# Fitting a nanobody to a charged helical surface of DhaL

A polar protein surface is already well served by water, so a binder must repay the cost of displacing it with hydrogen bonds, ion pairs and close packing. This is the problem posed by our site on DhaL, the ADP-binding subunit of bacterial dihydroxyacetone kinase, where helices and loops mix charged side chains with a few nonpolar ones. All structures here are computed, and every effect on binding is inferred from these models and their calculated interface quality, without measurement.

Target: MITKSHLIEWLRACDAIYTENKTYLTQLDTAIGDADHGNNMHRGFRKVGEQLDSLADKDIGALLKAVAMTLISTVGGASGPLYGTFFLQAAGKASGLNELNAAQMADVLEAGIGGIKMRGKASAGDKTMLDAFIPALEAFRTTPDDLQTALNNAADAAEKGAEDTIPLIARKGRASYLGERSRGHKDPGATSAAMMLRELAKAAEGDA

Starting nanobody: EVQLVESGGGLVQAGGSLRLSCVASGIIFRNLEMAWYRQPPGNERDWVATIGPRGTYYADSVKGRFTVSRDNAKNTLYLQMNSLEPEDTATYYCWDGLTLIWGQGTLVTVSS

Predicted structure:
């Protein structure tokens, strides 16, 4: 089971990891974008982290919705609406719950990913965060009776998916103006998505 | 302080081979992606090859001719360039995921 306490620890870990990796993510974004992805993720998840104590009594749906609203209002660029939509759609699958089994976690991920697809009008192979999220959901589902293994498989697949963006030409966003020059490094959004899923797998190992 | 120092460039005849090296200093070497880029005379910098934790990746123009590798114990990135063509003439730069600057590079000139 993934508990509300695991998810709160996860969101604190996201604040920490995006703070630590602010420069790296911004450097990746410098190559194909407007050099702000790391700063944006840091700003948004710092603000999420500041609110977590006030959300401790909420169910998982309310927690994820509050995260969504915070990200939409504080994260600049395309990442704010996309990550915000992810959390908002995920929240709809967790309403009234204080823990998630493996099947419920898969539904939460699928809803969040579906929201990104609709809002961004993107597909796998476009050099976006979906290149991490889509393989992660597929890998998560390969062990439906072992939640921790499913989370680790998802994190591994997200990391591989982000790395697989290296040779891709960007098909979406500002990077699409670069053509062949968008090749050579990981997509910053796919990289931040992989970090998020790795921290989820780590947080779920805790003894909550 | 982090420094990337490229070497191994020079003048070579078309069809020849060269091996470039990039020594990283001032960092704790980790399992991150590292890459080669090149800047042909009068043109913008182009991606050549990347080595990451899970594999190697190449631009279409060099696939099959160039091989990227690394020696983590020596903090050194390599580019083996075979079957060189005049179009490969460029200054070659290395990049790791942690540096914000480019070095001076190493010039490769391929003559016909």
């Amino acid at each position: 089971m993934i508990t509300k306490s695991h998810l709160i620890e996860w969101l604190r870990a996201c604040d920490a990891i995006y703070t630590e990796n602010k420069t790296y993510l911004t450097q990746l974004d410098t190559a194909i974008g407007d050099a702000d992805h790391g700063n944006n993720m840091h700003r948004g998840f710092r603000k999420v982290g500041e609110q977590l104590d006030s959300l401790a009594d909420k169910d998982i749906g309310a927690l994820l919705k509050a995260v969504a609203m915070t990200l939409i209002s504080t994260v600049g660029g395309a990442s704010g609406p996309l990550y915000g939509t992810f959390f908002l759609q995920a929240a709809g699958k967790a309403s009234g719950l204080n823990e998630l089994n493996a099947a419920q976690m898969a539904d939460v991920l699928e809803a969040g990913i579906g929201g990104i697809k609709m809002r961004g009008k993107a597909s796998a192979g476009d050099k976006t965060m979906l290149d991490a999220f889509i393989p992660a959901l597929e890998a998560f589902r390969t062990t439906p009776d072992d939640l921790q293994t499913a989370l680790n498989n998802a994190a591994d697949a997200a990391e591989k998916g982000a790395e697989d963006t290296i040779p891709l030409i960007a098909r979406k966003g500002r990077a699409s103006y670069l053509g062949e020059r968008s090749r050579g490094h990981k997509d910053p959004g796919a990289t931040s998505a992989a970090m998020m899923l790795r921290e989820l797998a780590k947080a779920a190992e805790g003894d909550a | 302080e982090v420094q990337l120092v490229e070497s191994g460039g020079g003048l070579v005849q078309a069809g020849g081979s060269l091996r470039l090296s990039c020594v990283a200093s001032g960092i704790i070497f980790r399992n991150l992606e590292m890459a080669w880029y090149r800047q042909p005379p009068g043109n913008e910098r182009d991606w050549v090859a990347t080595i990451g934790p899970r594999g190697t990746y190449y631009a279409d123009s060099v696939k099959g001719r160039f091989t990227v590798s690394r020696d983590n114990a020596k903090n050194t990135l390599y580019l083996q360039m075979n079957s060189l063509e005049p179009e490969d003439t460029a200054t070659y730069y290395c990049w790791d995921g942690l540096t914000l600057i480019w070095g001076q590079g190493t010039l490769v000139t391929v003559s016909s």

Numbering runs sequentially along each chain and follows no antibody scheme.

At the outset, the binder's CDR2 lies against the target's Glu159, Lys160, Glu163 and Ile166. Glu33 of CDR1 bonds to target Tyr24 and Lys186, while CDR3 reaches Gln27 and His185. From the framework, Trp47 covers target Ile166, Pro167, Arg183 and Gly184, and Glu44 pairs with Arg181.

Each candidate is compared with its parent, the best design so far. Substitutions always refer to the binder.

## Glu33Thr + Gly52Arg + Arg54Glu

This combination ranks worse than the starting design, and no reliable pose emerges. In the parent, Glu33 and Arg54 form salt bridges with target Lys186 and Glu159, while Gly52 only grazes Glu163. The substitutions remove both charged partners, bring an acid toward acidic neighbours and add bulk at position 52. Any of these could be responsible, and none is kept.

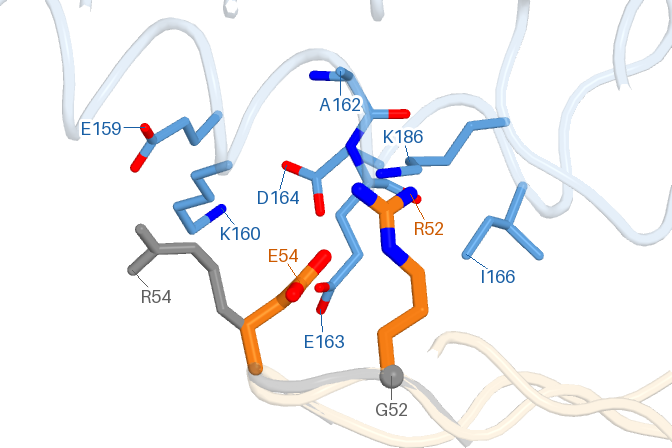
Arg54Glu and Gly52Arg are overlaid on the parent's pose near target Glu159, Glu163 and Lys186, with old side chains gray, new ones orange and target residues blue. Throughout, dashed lines are the polar contacts of just the one model drawn; the discussion ignores those that don't recur across predictions.

## Thr50Asn + Tyr57Arg + Leu100Tyr

These substitutions are predicted to destabilize the complex, leaving its geometry uncertain. In the parent, Thr50 touches target Ile166 and hydrogen-bonds to the Gly184 backbone. Tyr57 bonds to Glu163 and covers Ile166 and Pro167, and Leu100 rests against Gln27. Asparagine and arginine may suit the nonpolar patch poorly, but the three effects cannot be separated. The starting design remains the parent.

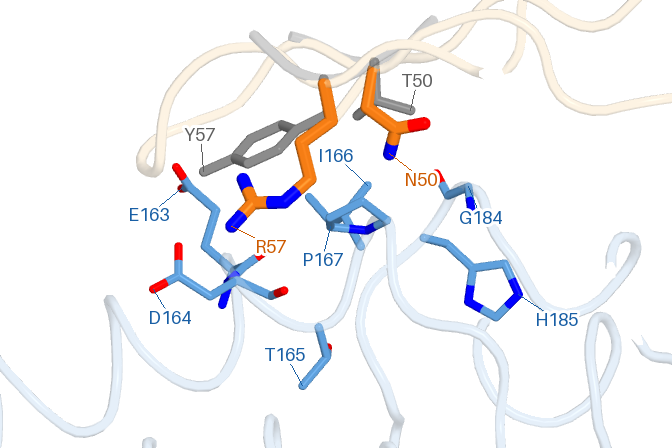
Tyr57Arg and Thr50Asn are superimposed on the parent's pose beside target Glu163, Ile166, Pro167 and Gly184.

## Arg54Leu + Leu98Met + Leu100Gln

Together, these rank better and become the new parent. Leu54 gives up arginine's salt bridge but packs against target Glu159, Lys160 and Glu163, keeping the backbone hydrogen bond to Glu163. Charged side chains have hydrocarbon stems on which a leucine can lie.

In CDR3, Met98 reaches target Tyr24, whereas leucine only brushed Gln27. Gln100 preserves the packing on Gln27. The gain belongs to the set as a whole, and comes despite binder Glu33 now sitting near the like charge of Glu163.

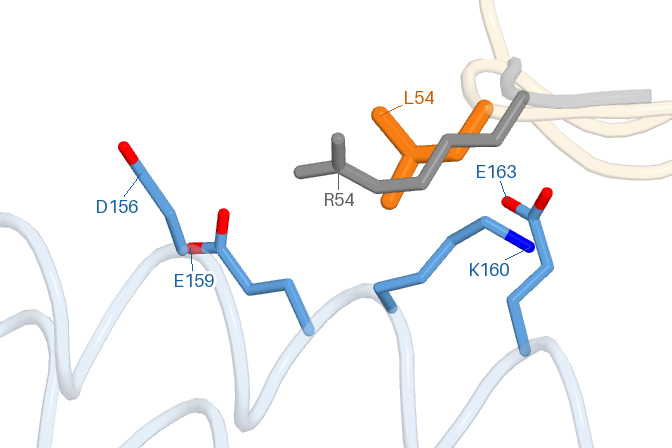
Arg54Leu is shown with target Asp156, Glu159, Lys160 and Glu163.

## Leu32Tyr

Leu32Tyr is predicted to stabilize the complex and is carried forward. The CDR1 leucine has no consistent target contact, but tyrosine packs against target Tyr24, plausibly because its broad ring spans the gap. The close approach of binder Glu33 to Glu163 also disappears.

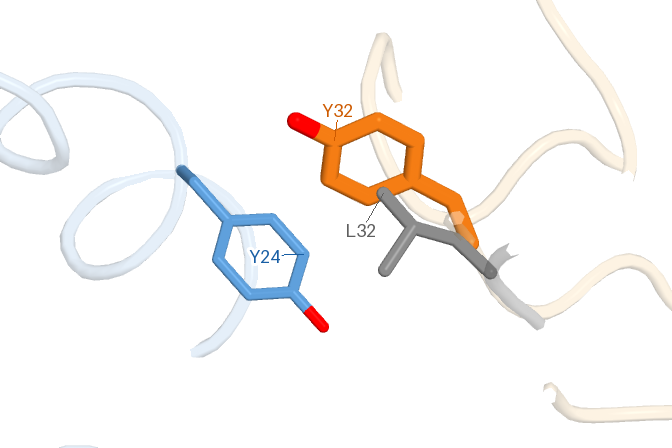
Leu32Tyr is shown beside target Tyr24.

## Leu54Phe

With Leu54Phe, the ranking is essentially unchanged. Phenylalanine touches the same three target residues and keeps the same backbone bond. Elsewhere, binder Glu33 and Met98 lose their contacts with Tyr24, and Tyr57 loses Ile166. The larger ring brings no net benefit, so leucine stays.

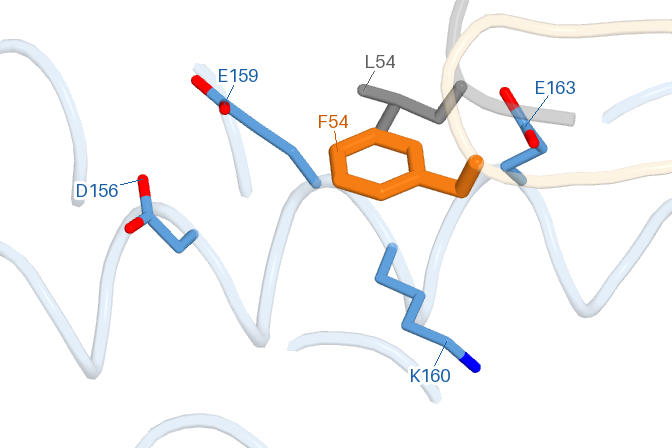
Leu54Phe is drawn among target Glu159, Lys160 and Glu163.

## Tyr32Gln

Glutamine at position 32 ranks worse. The packing on target Tyr24 vanishes, and a new contact between binder Pro53 and Glu163 does not compensate. Neither leucine nor glutamine holds a steady contact here, which suggests that the aromatic ring matters. Tyr32 is retained.

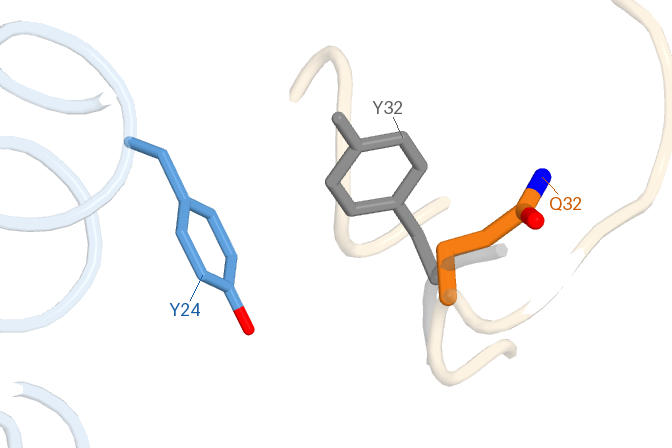
Tyr32Gln is shown next to target Tyr24.

## Pro53Arg

For Pro53Arg, the prediction is a more stable complex, and this candidate becomes the parent. Proline scarcely meets target Glu163. Arginine forms a salt bridge with Glu159 and a backbone hydrogen bond to Glu163, although binder Glu33 again comes close to Glu163. CDR2 thus recovers the ion pair once made from position 54 while keeping the leucine packing there, a likely reason for the gain.

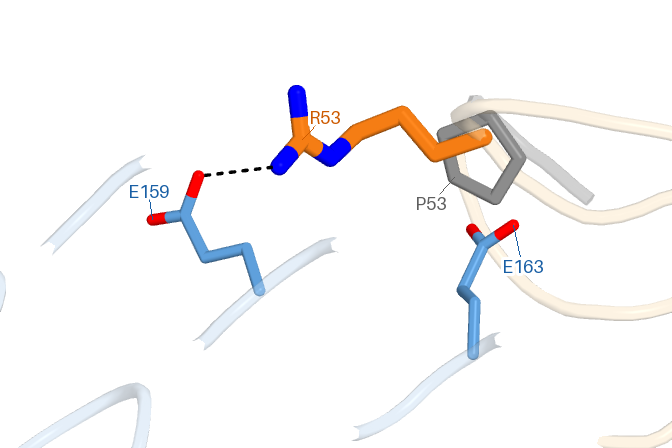
Pro53Arg is shown with target Glu159 and Glu163.

## Tyr57Ile

Tyr57Ile ranks far worse and yields no dependable pose. Tyrosine does two jobs in this CDR2 position: it hydrogen-bonds to target Glu163 and packs across Glu163, Ile166 and Pro167. Isoleucine is hydrophobic but lacks both the hydroxyl and the flat ring, so it probably cannot fill the same role. The parent keeps Tyr57.

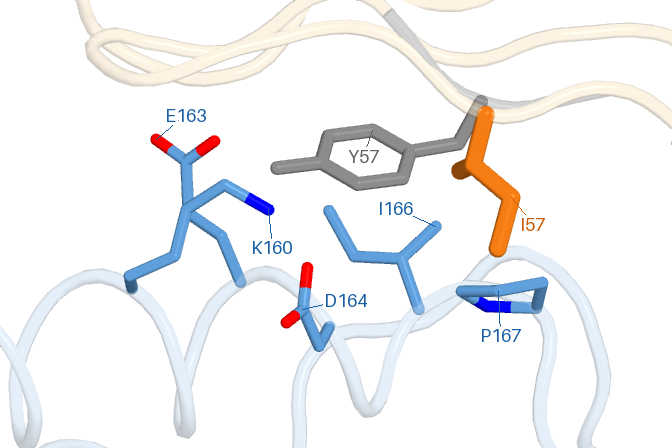
Tyr57Ile is placed on the parent's pose, facing target Glu163, Ile166 and Pro167.

## Gly97Val

Valine at position 97 is predicted to stabilize the complex and is adopted. Where glycine barely reaches target Gln27, valine packs on Gln27 and Leu28. Its CDR3 neighbours gain too: Trp95 meets Ala31, Met98 makes a backbone hydrogen bond to Gln27, and Gln100 touches Thr30. A small branched side chain appears to settle the whole loop against this helix.

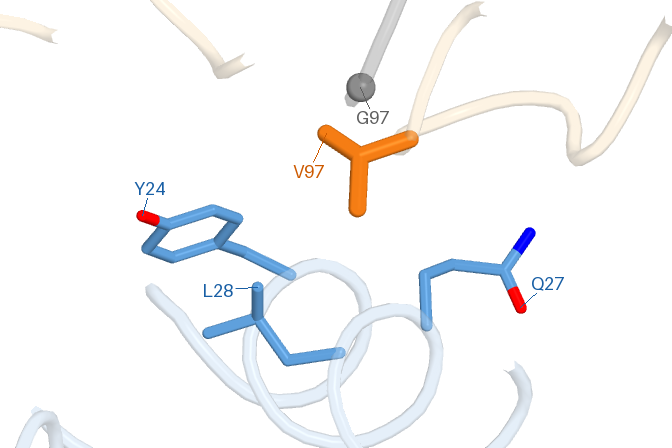
Gly97Val is shown against target Tyr24, Gln27 and Leu28.

## Gly52Ala

This substitution ranks better and passes into the parent. One methyl group turns a glancing contact with target Glu163 into packing, presumably by filling a small gap beneath CDR2. The design improves even though binder Val97 loses its contact with Gln27.

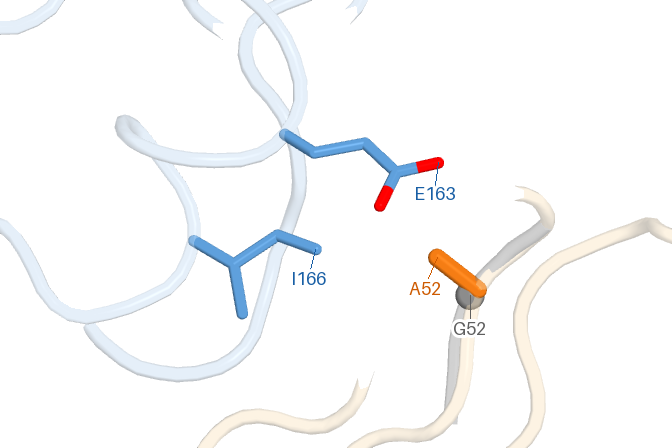
Gly52Ala is drawn near target Glu163 and Ile166.

## Met98Thr

Met98Thr is predicted to destabilize the complex and is dropped. Threonine keeps the backbone hydrogen bond to target Gln27 but loses the packing on Tyr24. It is probably too short to reach the ring.

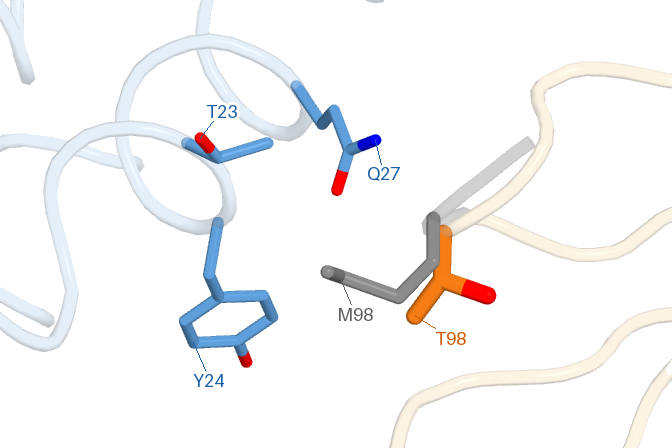
Met98Thr is shown with target Thr23, Tyr24 and Gln27.

## Met98Pro

Proline at position 98 ranks worse. It preserves the Tyr24 packing but loses the bond to target Gln27, perhaps because it has no backbone NH and restricts the loop. Binder Val97 also leaves Leu28, Gln100 trades Thr30 for Gln27, and Thr50 loses its bond to Gly184. Methionine stays, as the only residue tried here that makes both of this position's contacts.

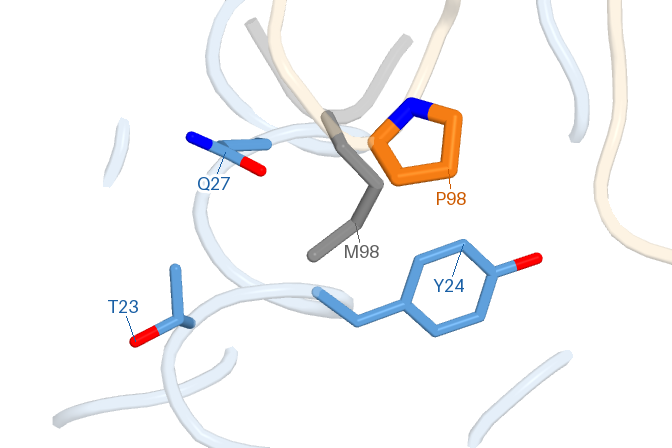
Met98Pro is shown beside target Thr23, Tyr24 and Gln27.

## Ala52Leu

Ala52Leu is predicted to destabilize the complex severely, and no trustworthy pose is found. Alanine already touches target Glu163, so leucine's three extra carbons probably have nowhere to go. Alanine is kept.

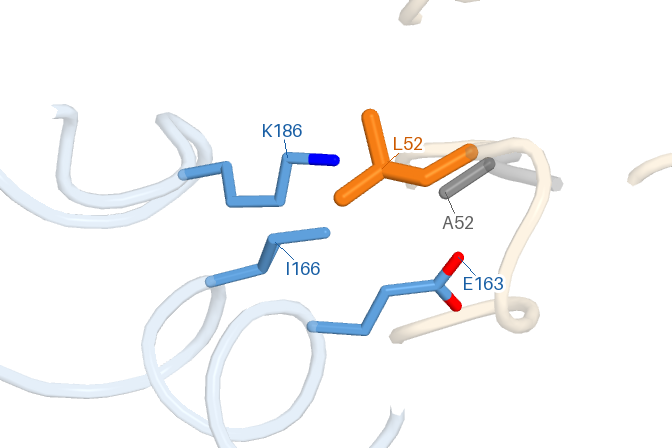
Ala52Leu is overlaid on the parent's pose among target Glu163, Ile166 and Lys186.

## Ala52Val

The candidate carrying Ala52Val ranks far worse. Valine still packs on target Glu163, but binder Arg53 loses its salt bridge to Glu159 and Glu33 no longer packs on Lys186. A new bond from Tyr57 to Asp164 and the separation of Glu33 from Glu163 do not make up for this. The series suggests room for one methyl group and little more, so Ala52 remains.

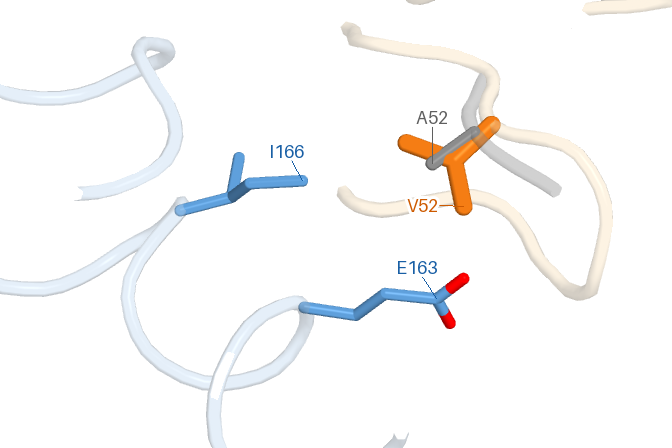
Ala52Val is shown with target Glu163 and Ile166.

## Gly55Leu

Gly55Leu ranks worse and is not kept. Leucine adds packing on target Lys160 and retains the backbone bond to Glu163. However, binder Tyr57 loses its hydrogen bond to Glu163, instead bonding to and packing on Asp164. The added bulk may displace this tyrosine or strain a turn that suits glycine.

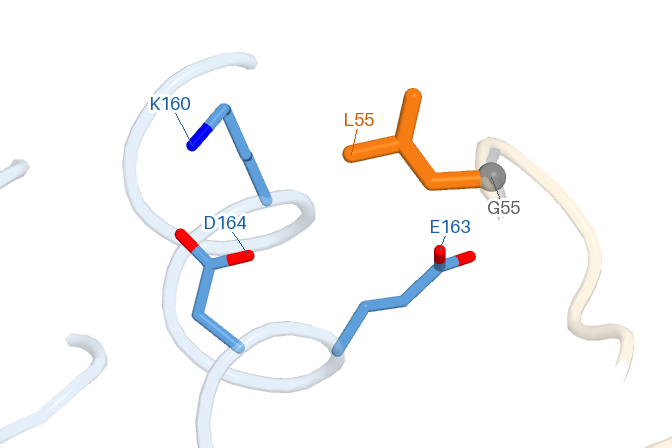
Gly55Leu is drawn with target Lys160, Glu163 and Asp164.

## The resulting design

The best design carries Leu32Tyr + Gly52Ala + Pro53Arg + Arg54Leu + Gly97Val + Leu98Met + Leu100Gln. It ranks far better than the start, and its interface is predicted with confidence.

Sequence: EVQLVESGGGLVQAGGSLRLSCVASGIIFRNYEMAWYRQPPGNERDWVATIARLGTYYADSVKGRFTVSRDNAKNTLYLQMNSLEPEDTATYYCWDVMTQIWGQGTLVTVSS

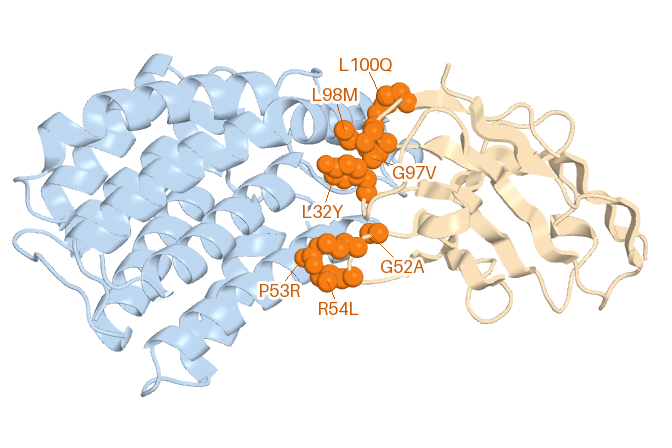
The whole complex is shown with the target pale blue, the binder pale orange and the substituted side chains as orange spheres.

## What this target asks of a binder

Around target Glu163, the predictions favor a closely fitted CDR2: alanine at 52, arginine at 53 to pair with Glu159, leucine or phenylalanine at 54, and glycine at 55. Tyr57 supplies both hydrogen bonding and a ring to cover Ile166 and Pro167.

Along the target helix bearing Tyr24, Gln27 and Leu28, they favor an aromatic ring at binder position 32, a compact hydrophobe at 97, and a long, flexible residue at 98 whose backbone can bond to Gln27. Binder Glu33, Trp47, Thr50 and Trp95 keep their contacts with the loop from Arg183 to Lys186, though none is tested alone.

The models argue against anything larger than alanine at 52, bulk at 55, shortening or rigidifying residue 98, and giving up either tyrosine at 32 or 57. An added contact is expected to help most when the neighbouring hydrogen bonds and salt bridges survive it.